The target is a phage tail assembly chaperone from an unclassified Pleomorphomonas, possibly just one domain of it.

Target sequence: MSPGLHLYFDAFADLDKDRPIGLGGIGAIPFTSIDAYARRLGIDAPDDFRMFMQLIQHMDAVLIDDFRRRRPPEK

Starting antibody Fv, numbered sequentially along each chain: VH: QVQLVQSGAEVKKPGASVKVSCRASGYTDGFTFYHWVRQAPGQGLEWMGWSLENSPITNYTQKFQGRVTLTTDTSINTAYMELSRLRPDDTAVYYCARSVLAPEGGYYLDPWGQGTLVTVSS VL: QSVLTQPPSASGSPGQSVTISCTGTSNDSGLIDDVSWYQHHPGKAPKLMIYEVSKRPSGVPDRFSGSKSGNTASLTVSGLQAEDEADYYCNSETRFLEWVFGGGTKLTVL

Predicted structure:
């Protein structure tokens, strides 16, 4: 598996499937899911993990904000 | 077509700082990274770091830790590279370049800005 | 020294083929998996020629091709023309989301 941005996009797509869904809509991808995914990829060093986590959480925040905006017209 | 337009050439004295701007025209899909790459006279291309659009997240080589600040202002589609405590060996052409994180996005560097010559003379 | 090693020069006559190598120098076997190649004429911005090892962006002639084998990526320029004389850089990502360039290869057209 190659390092770099391909890795991060693929990880986000996989982790998107592991978010809580509840009464208020969609929740953030859990830290424990991000941590488990990173371990599977061998992202062991603390600085590497911090970068992985921050980028995943950034993409996640953008997706959640987009979901919250609600654009469909009411019919 | 997306274009990157950089600020003009700069002449600085050792110890000063320089801030180079890189303005993107056109729409970008996905998560945009602005990269900074320099070329000193007689040398190859040297990657310095990137900043993520609409985010405080940055990354840069250890060589520049403590001297480089990479920022973005999404409201005007502009990225900035500030290099402090300039030395004569910081004399180089500084390029910005884009990469995009998207399903069929380019993780490669395209497009590039025209380059900004920074001259540091003692 | 760069973690990507390129020969400092290469040359060929018009119409011939030239291959430029880019070899990873570490145990990081993923370094070559997503290589890009850039053409750089002095005074101009670098131009993307090849991405993802072997893909050409729109507008790049099909006489430019890329490949890899083991820990070495290669750029091949066939049908060599005078305007192909330039510096060529390979580029890849590291595990720290850092991007690294090879030292560059000056291609001379004889």
């Amino acid at each position: 598996m190659s390092p770099g941005l391909h890795l991060y996009f693929d990880a986000f797509a996989d982790l998107d499937k592991d978010r809580p869904i509840g009464l208020g809509g969609i929740g953030a991808i859990p830290f424990t899911s991000i941590d488990a995914y990173a371990r599977r990829l061998g992202i062991d060093a603390p600085d590497d993990f911090r970068m992985f986590m921050q980028l995943i959480q950034h993409m996640d925040a953008v997706l959640i904000d987009d979901f919250r905006r609600r654009r469909p017209p009411e019919k | 077509q997306v274009q990157l337009v950089q600020s003009g050439a700069e002449v600085k004295k050792p110890g000063a700082s320089v801030k180079v701007s890189c303005r993107a025209s056109g729409y970008t899909d996905g998560f945009t990274f602005y990269h900074w790459v320099r070329q000193a006279p007689g040398q190859g291309l040297e990657w310095m770091g990137w900043s993520l659009e609409n985010s405080p997240i940055t990354n840069y080589t250890q060589k520049f830790q403590g001297r480089v600040t990479l920022t973005t202002d999404t409201s005007i589609n502009t990225a900035y590279m500030e290099l402090s405590r300039l030395r004569p060996d910081d004399t180089a052409v500084y390029y910005c370049a884009r990469s995009v994180l998207a399903p069929e996005g380019g993780y490669y560097l395209d497009p590039w800005g025209q380059g900004t010559l920074v001259t540091v003379s003692s | 020294q760069s973690v990507l090693t390129q020969p400092p020069s290469a040359s060929g006559s018009p119409g011939q083929s030239v291959t430029i190598s880019c070899t990873g120098t570490s145990n990081d076997s993923g370094l070559i998996d997503d290589v890009s190649w850039y053409q750089h004429h002095p005074g101009k911005a670098p131009k993307l020629m090849i991405y993802e090892v072997s893909k050409r962006p729109s507008g790049v002639p099909d006489r430019f091709s890329g490949s890899k084998s083991g820990n070495t990526a290669s750029l091949t320029v066939s049908g060599l023309q005078a305007e192909d004389e330039a510096d060529y850089y390979c580029n890849s990502e590291t595990r720290f989301l850092e991007w690294v360039f090879g030292g560059g290869t000056k291609l001379t057209v004889l």

Every structure and outcome here comes from computational prediction, not measurement.

## Variant 1

Adding heavy-chain F33L/L52F/S55D/L101R should make binding far weaker. In the starting design, heavy-chain F33 sits against target L5 and L55, L52 and S55 meet target H58, and L101 contacts target L5, F9 and M59. The variant cannot be placed reliably, so its contacts are unknown. Arginine's charge in that nonpolar patch is a plausible problem, though any of these substitutions could contribute.

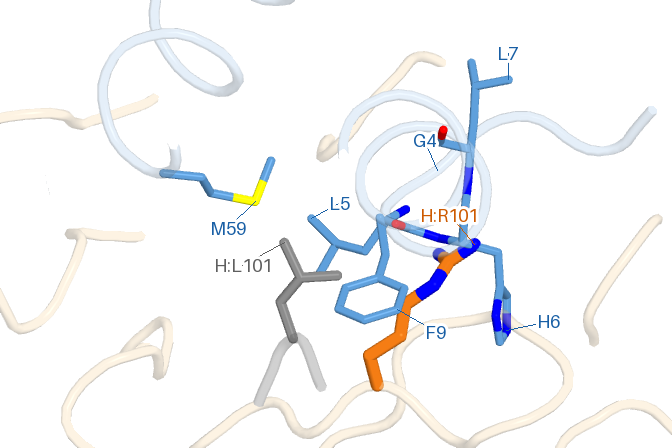
Heavy-chain L101R laid onto the earlier pose near target L5, F9 and M59, with the old side chain gray, the new one orange and target residues blue. Only one of the repeated predictions is pictured each time, with dashes for its possible hydrogen bonds; only those that persist from model to model count as bonds in the text.

## Variant 2

With heavy-chain L52Y and light-chain G30N/D33Y/R95F, the complex is predicted to be much less stable than with the current lead, still the starting design. Heavy-chain L52 and light-chain D33 originally rest on target H58 and S2. Light-chain G30 only grazes target P3, as R95 does target P3, G42, I43 and D48. No dependable pose emerges; perhaps the added rings crowd these edges.

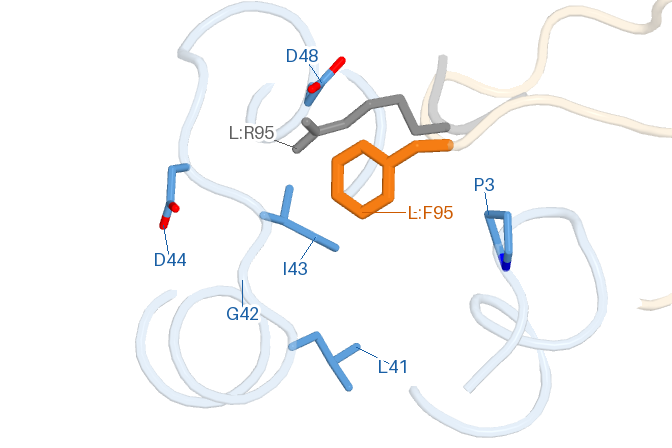
Light-chain R95F laid onto the earlier pose near target P3, G42, I43 and D48.

## Variant 3

The set of heavy-chain L52V/L101V and light-chain D28F/L97F underperforms the current lead in the prediction. Its placement is uncertain. Valine shortens the heavy-chain side chains that reach target H58 and the L5/F9/M59 patch, while phenylalanine enlarges light-chain L97, which fits against target G4, L5 and Y8. Light-chain D28 has no consistent contact to lose. The other replacements stay hydrophobic, so shape may matter as well as polarity.

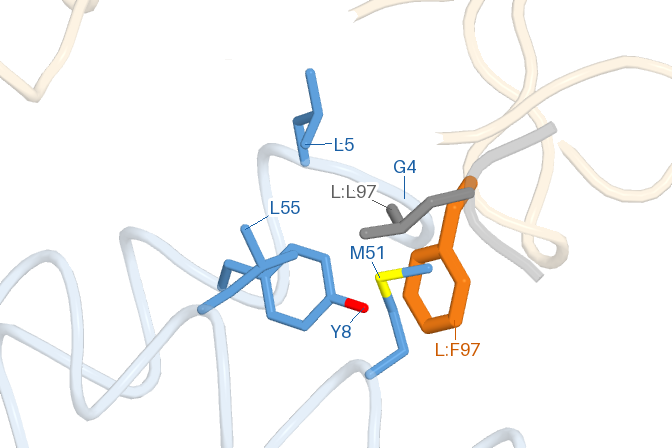
Light-chain L97F beside target G4, L5 and Y8.

## Variant 4

Heavy-chain F33Y/L101Y is expected to weaken binding sharply. Both original side chains lie against target L5, and the model finds no convincing arrangement once they become tyrosines. Each gains a hydroxyl in nonpolar surroundings, and position 101 also gains bulk. Either could disturb the fit.

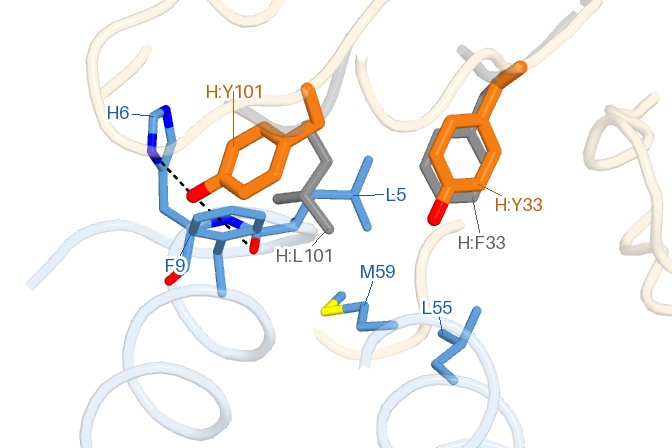
Heavy-chain L101Y and F33Y near target L5, F9, L55 and M59.

## Variant 5

The heavy-chain E53D/A102F/P103R/Y107D variant is modelled to bind about as tightly as the current lead. Heavy-chain F102 reaches target F9 and F12, where alanine merely brushed F9. D107 hydrogen-bonds to the target L5 backbone but gives up tyrosine's contact with target H6. Backbone hydrogen bonds also form from heavy-chain G30 to target H58 and from light-chain R95 to target Y8.

However, heavy-chain positions 101 and 103 both lose target F9, and position 53 still only skims target H58. Gains and losses seem to cancel, and the starting design stays.

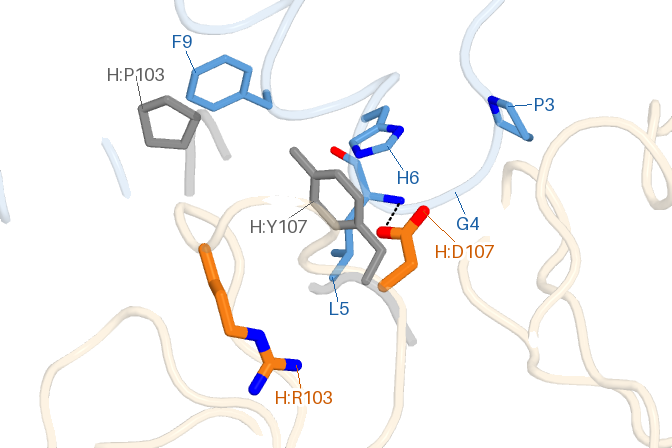
Heavy-chain Y107D and P103R near target L5, H6 and F9.

## Variant 6

For heavy-chain F33G/L52I with light-chain D34L/W99G, the predicted standing is far below the current lead. The glycines remove aromatic rings that cover target L5, and leucine cannot make light-chain D34's side-chain hydrogen bond to target H6. Heavy-chain L52I reshapes the contact with target H58. Without a trustworthy pose, lost cover over target L5 is only a likely explanation.

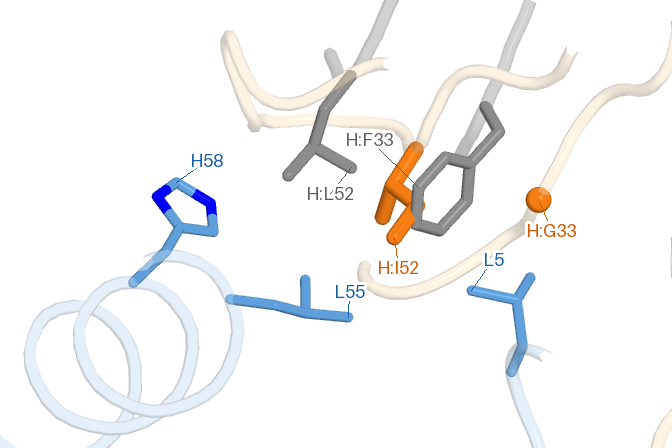
Heavy-chain L52I and F33G near target L5, L55 and H58.

## Variant 7

Introducing heavy-chain N59S/Y107K and light-chain G30K/D34T should loosen binding greatly. The serine shortens a contact with target M51. The other substitutions put two lysines by the target's N-terminal stretch and remove the aspartate that bonds to target H6. That region may dislike the shift toward positive charge, but the variant's position is too uncertain to tell.

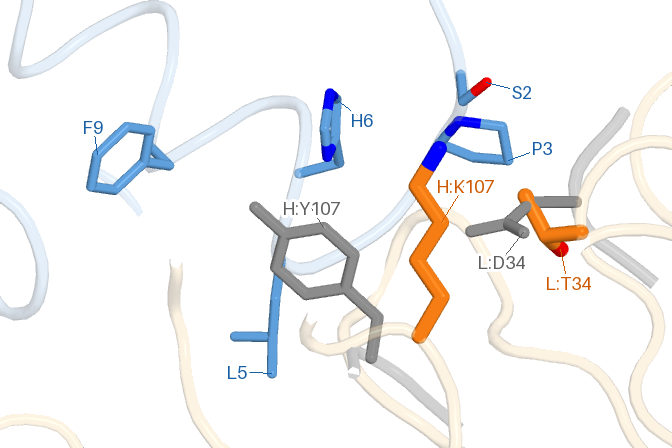
Heavy-chain Y107K and light-chain D34T near target S2, P3, L5 and H6.

## Variant 8

The complex with heavy-chain P103R/G106S/Y107D and light-chain R95K is predicted to be tighter than with the current lead. Heavy-chain D107 retains tyrosine's contacts with target L5 and H6 and adds hydrogen bonds to their backbone and to the H6 side chain. A carboxylate is well suited to accepting bonds from backbone NH groups. Heavy-chain R103 keeps target F9, and S106 lightly touches target L5 and H6.

Light-chain K95 replaces arginine's glancing contacts with hydrogen bonds, through its own backbone to target Y8 and to the backbone of target L41. Light-chain D34 also picks up target P3. Since P103R/Y107D was present in variant 5 without a gain, its companions evidently matter. This set becomes the current lead.

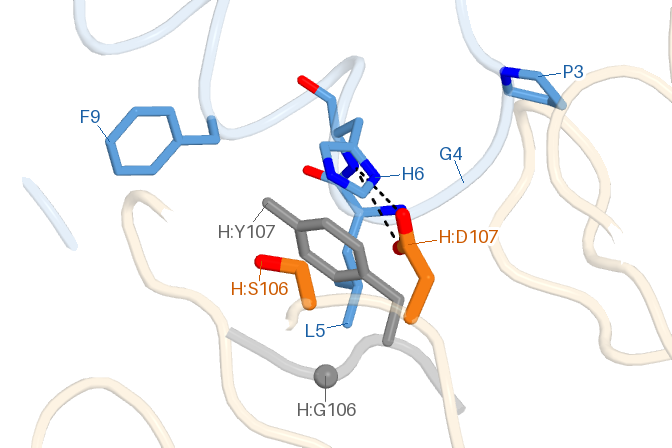
Heavy-chain Y107D and G106S beside target L5, H6 and F9.

## Variant 9

Heavy-chain W50S/N59S/R103D with light-chain L97T falls far short of the current lead in the model, with no reliable docking. Heavy-chain W50 covers target M51 and L55, N59 meets target M51, and R103 meets target F9. Light-chain L97 lies against target G4, L5 and Y8. The smaller, polar replacements probably leave much of this hydrophobic surface uncovered.

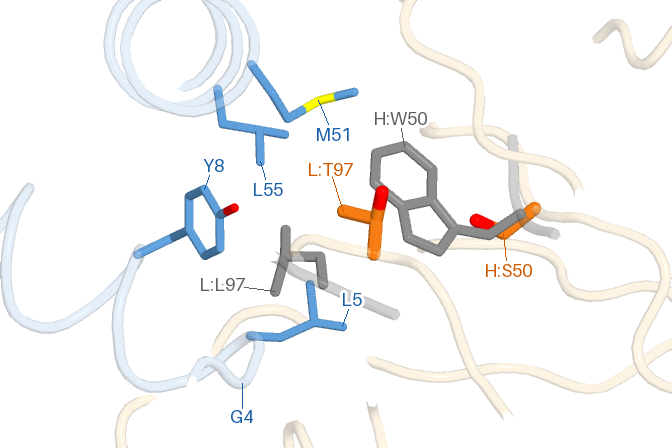
Light-chain L97T and heavy-chain W50S near target L5, Y8, M51 and L55.

## Variant 10

Adding light-chain E93V/F96L should tighten binding. Valine contacts target G4 just as glutamate does. Leucine keeps target D48 but loses phenylalanine's contact with target I43, and light-chain D34 lets go of target P3. These contacts do not explain the gain. One possibility is that an uncharged side chain is easier to bury against target G4. Both substitutions go into the current lead.

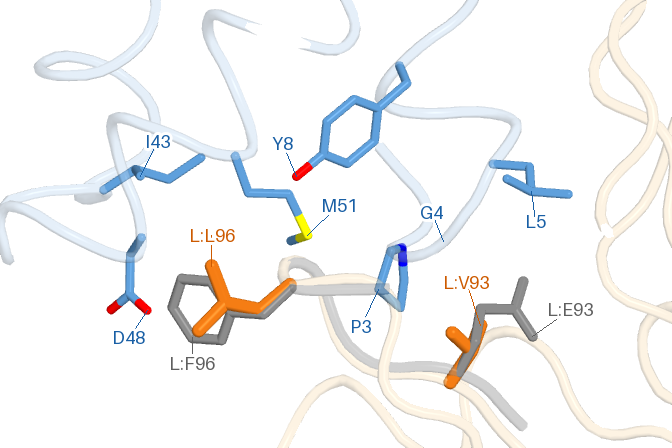
Light-chain F96L and E93V near target G4, I43 and D48.

## Variant 11

The light-chain L31R/L96F variant is expected to bind about as well as the current lead. Light-chain position 31 has no persistent contact with either side chain, position 96 rests on target D48 either way, and D33 gains target P3. Restoring phenylalanine with no evident cost hints that E93V drove the previous gain, although L31R clouds the comparison. The lead is unchanged.

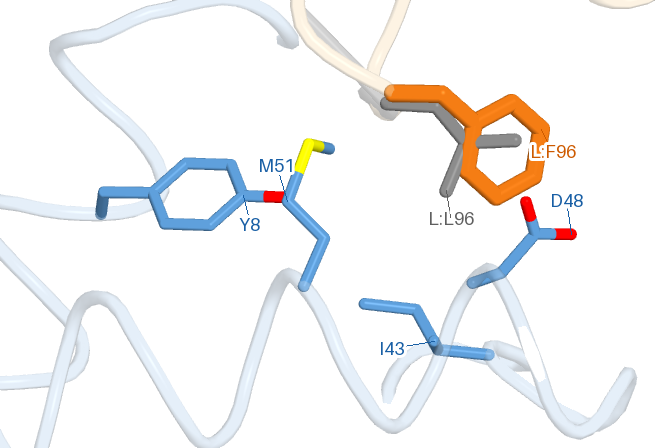
Light-chain L96F beside target Y8, I43 and D48.

## Variant 12

Heavy-chain A102S/Y108A with light-chain L31R/L96F outperforms the current lead in the prediction. Heavy-chain position 102 still only brushes target F9, and position 108 has no stable contact before or after. Light-chain R31 now grazes target M1 and P3, and F96 stays on target D48. Elsewhere, light-chain D33 gains target P3 and E52 hydrogen-bonds to target H6.

The light-chain pair alone made little difference in variant 11, so the heavy-chain pair appears to tip the balance, perhaps indirectly through the shape of CDR-H3. All four substitutions are carried forward.

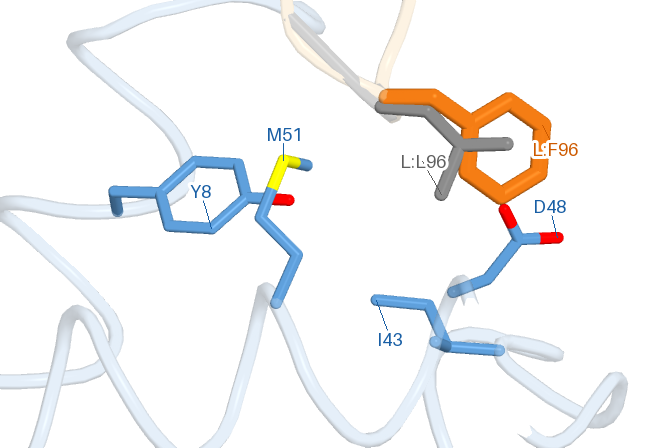
Light-chain L96F near target Y8, D48 and M51.

## Variant 13

Heavy-chain W50I/I57V/L101F plus light-chain L97F should make binding much weaker. Heavy-chain W50 and I57 shrink where they cover target M51, Q54 and L55, while both leucines beside target L5 become rings. The model cannot settle on a pose. As in variant 3, exchanging hydrophobic shapes may open gaps in some places and crowd others.

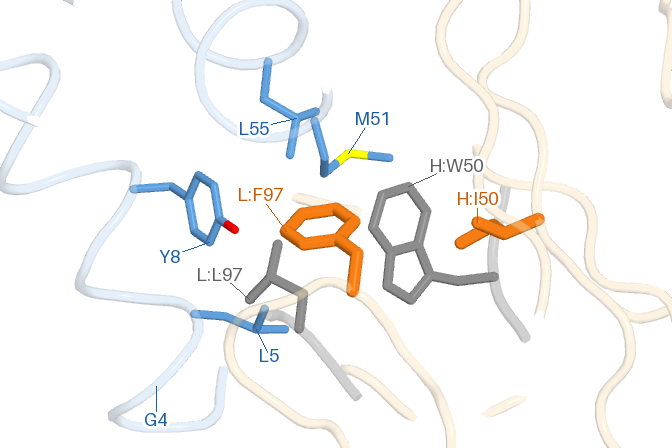
Light-chain L97F and heavy-chain W50I near target L5, Y8, M51 and L55.

## Variant 14

With heavy-chain F33V and light-chain E52R, the complex is computed to be far weaker than with the current lead. Valine keeps target L5 but no longer reaches target L55, and arginine loses glutamate's hydrogen bond to target H6.

The heavy-chain contacts also shift: W50 leaves target M51 and L55 for L5, N59 loses target M51, F31 gains target F9, and I57 gains target H58. The phenylalanine at heavy-chain 33 may hold this surface in register, though its effect cannot be separated from the charge reversal.

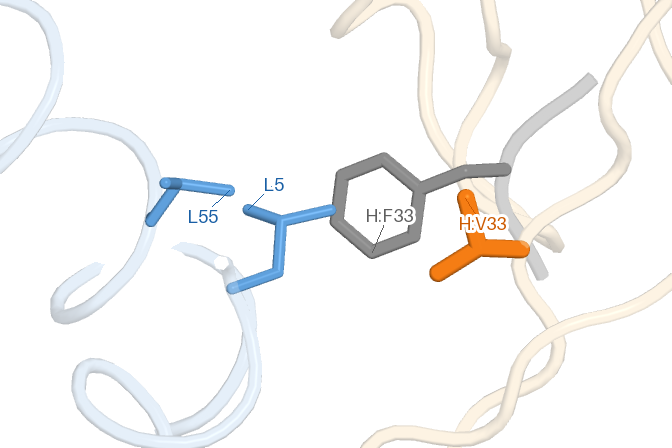
Heavy-chain F33V near target L5 and L55.

## Variant 15

The pairing of heavy-chain L52S and light-chain F96K ranks well below the current lead in predicted binding. Lysine stays against target D48 and forms a salt bridge with it. Serine, however, loses leucine's contact with target H58, and heavy-chain W50 loses target L55. The salt bridge may not repay that lost packing, or the lysine may itself be costly to strip of water.

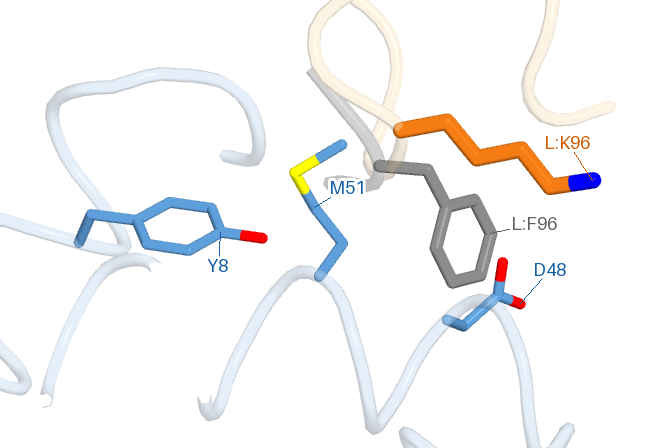
Light-chain F96K beside target Y8, D48 and M51.

## Variant 16

Adding heavy-chain F31D/L101H and light-chain D34G/V93K is expected to reduce binding steeply, and no credible pose results. Heavy-chain F31 normally covers target H58, M59 and V62, and L101 covers target L5, F9 and M59. Light-chain D34 hydrogen-bonds to target S2 in the lead, and V93 sits on target G4. Putting polar or charged groups at the hydrophobic positions while deleting that bond probably undermines several sites at once.

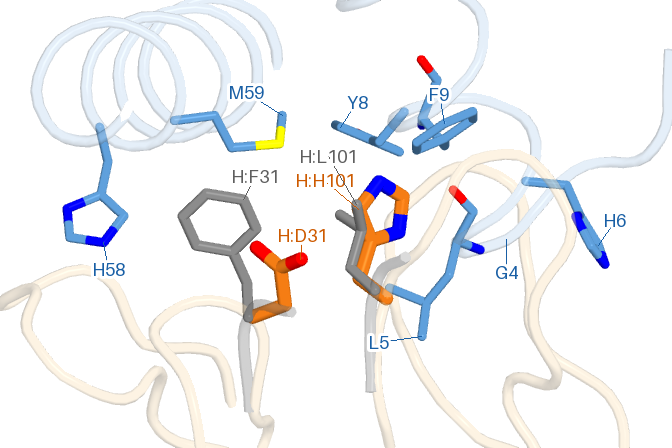
Heavy-chain L101H and F31D laid onto the earlier pose near target L5, F9, H58 and M59.

## The best design and what the target wants

Variant 12 is the best overall and is predicted to bind far better than the start, with a confidently modelled interface. It carries heavy-chain A102S/P103R/G106S/Y107D/Y108A and light-chain L31R/E93V/R95K.

Its sequence: VH: QVQLVQSGAEVKKPGASVKVSCRASGYTDGFTFYHWVRQAPGQGLEWMGWSLENSPITNYTQKFQGRVTLTTDTSINTAYMELSRLRPDDTAVYYCARSVLSREGSDALDPWGQGTLVTVSS VL: QSVLTQPPSASGSPGQSVTISCTGTSNDSGRIDDVSWYQHHPGKAPKLMIYEVSKRPSGVPDRFSGSKSGNTASLTVSGLQAEDEADYYCNSVTKFLEWVFGGGTKLTVL

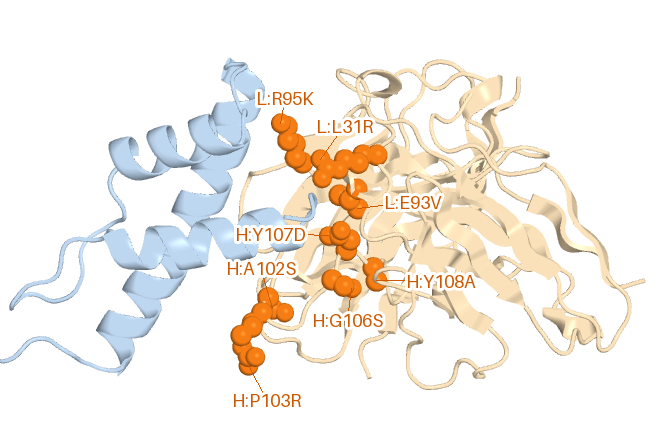
The whole final complex, with the target pale blue, the binder pale orange and side chains that differ from the start as orange spheres.

The predictions favor keeping the hydrophobic core intact. Heavy-chain F33 and L101 and light-chain L97 and W99 surround target L5. Heavy-chain F31, W50, L52 and I57, helped by N59, cover the target helix from M51 to V62. Keep the aromatic rings and the particular aliphatic shapes at these positions. Every variant that changes heavy-chain F33, L52 or L101 or light-chain L97 fares worse, although always alongside other substitutions.

Around that core, the predictions favor hydrogen-bond acceptors facing the target's N-terminus: heavy-chain D107 for the target L5 backbone, light-chain D34 for target S2, and light-chain E52 for target H6. In CDR-L3 they favor valine at 93 against target G4, backbone pairing between T94 and that same glycine, and lysine at 95 near target Y8 and L41. Either phenylalanine or leucine works at light-chain 96.

Avoid shrinking, enlarging or charging the core side chains, removing those acceptors, or giving up packing for a salt bridge to target D48. The predicted gains come from the rim of the interface, in CDR-H3 and the light-chain loops.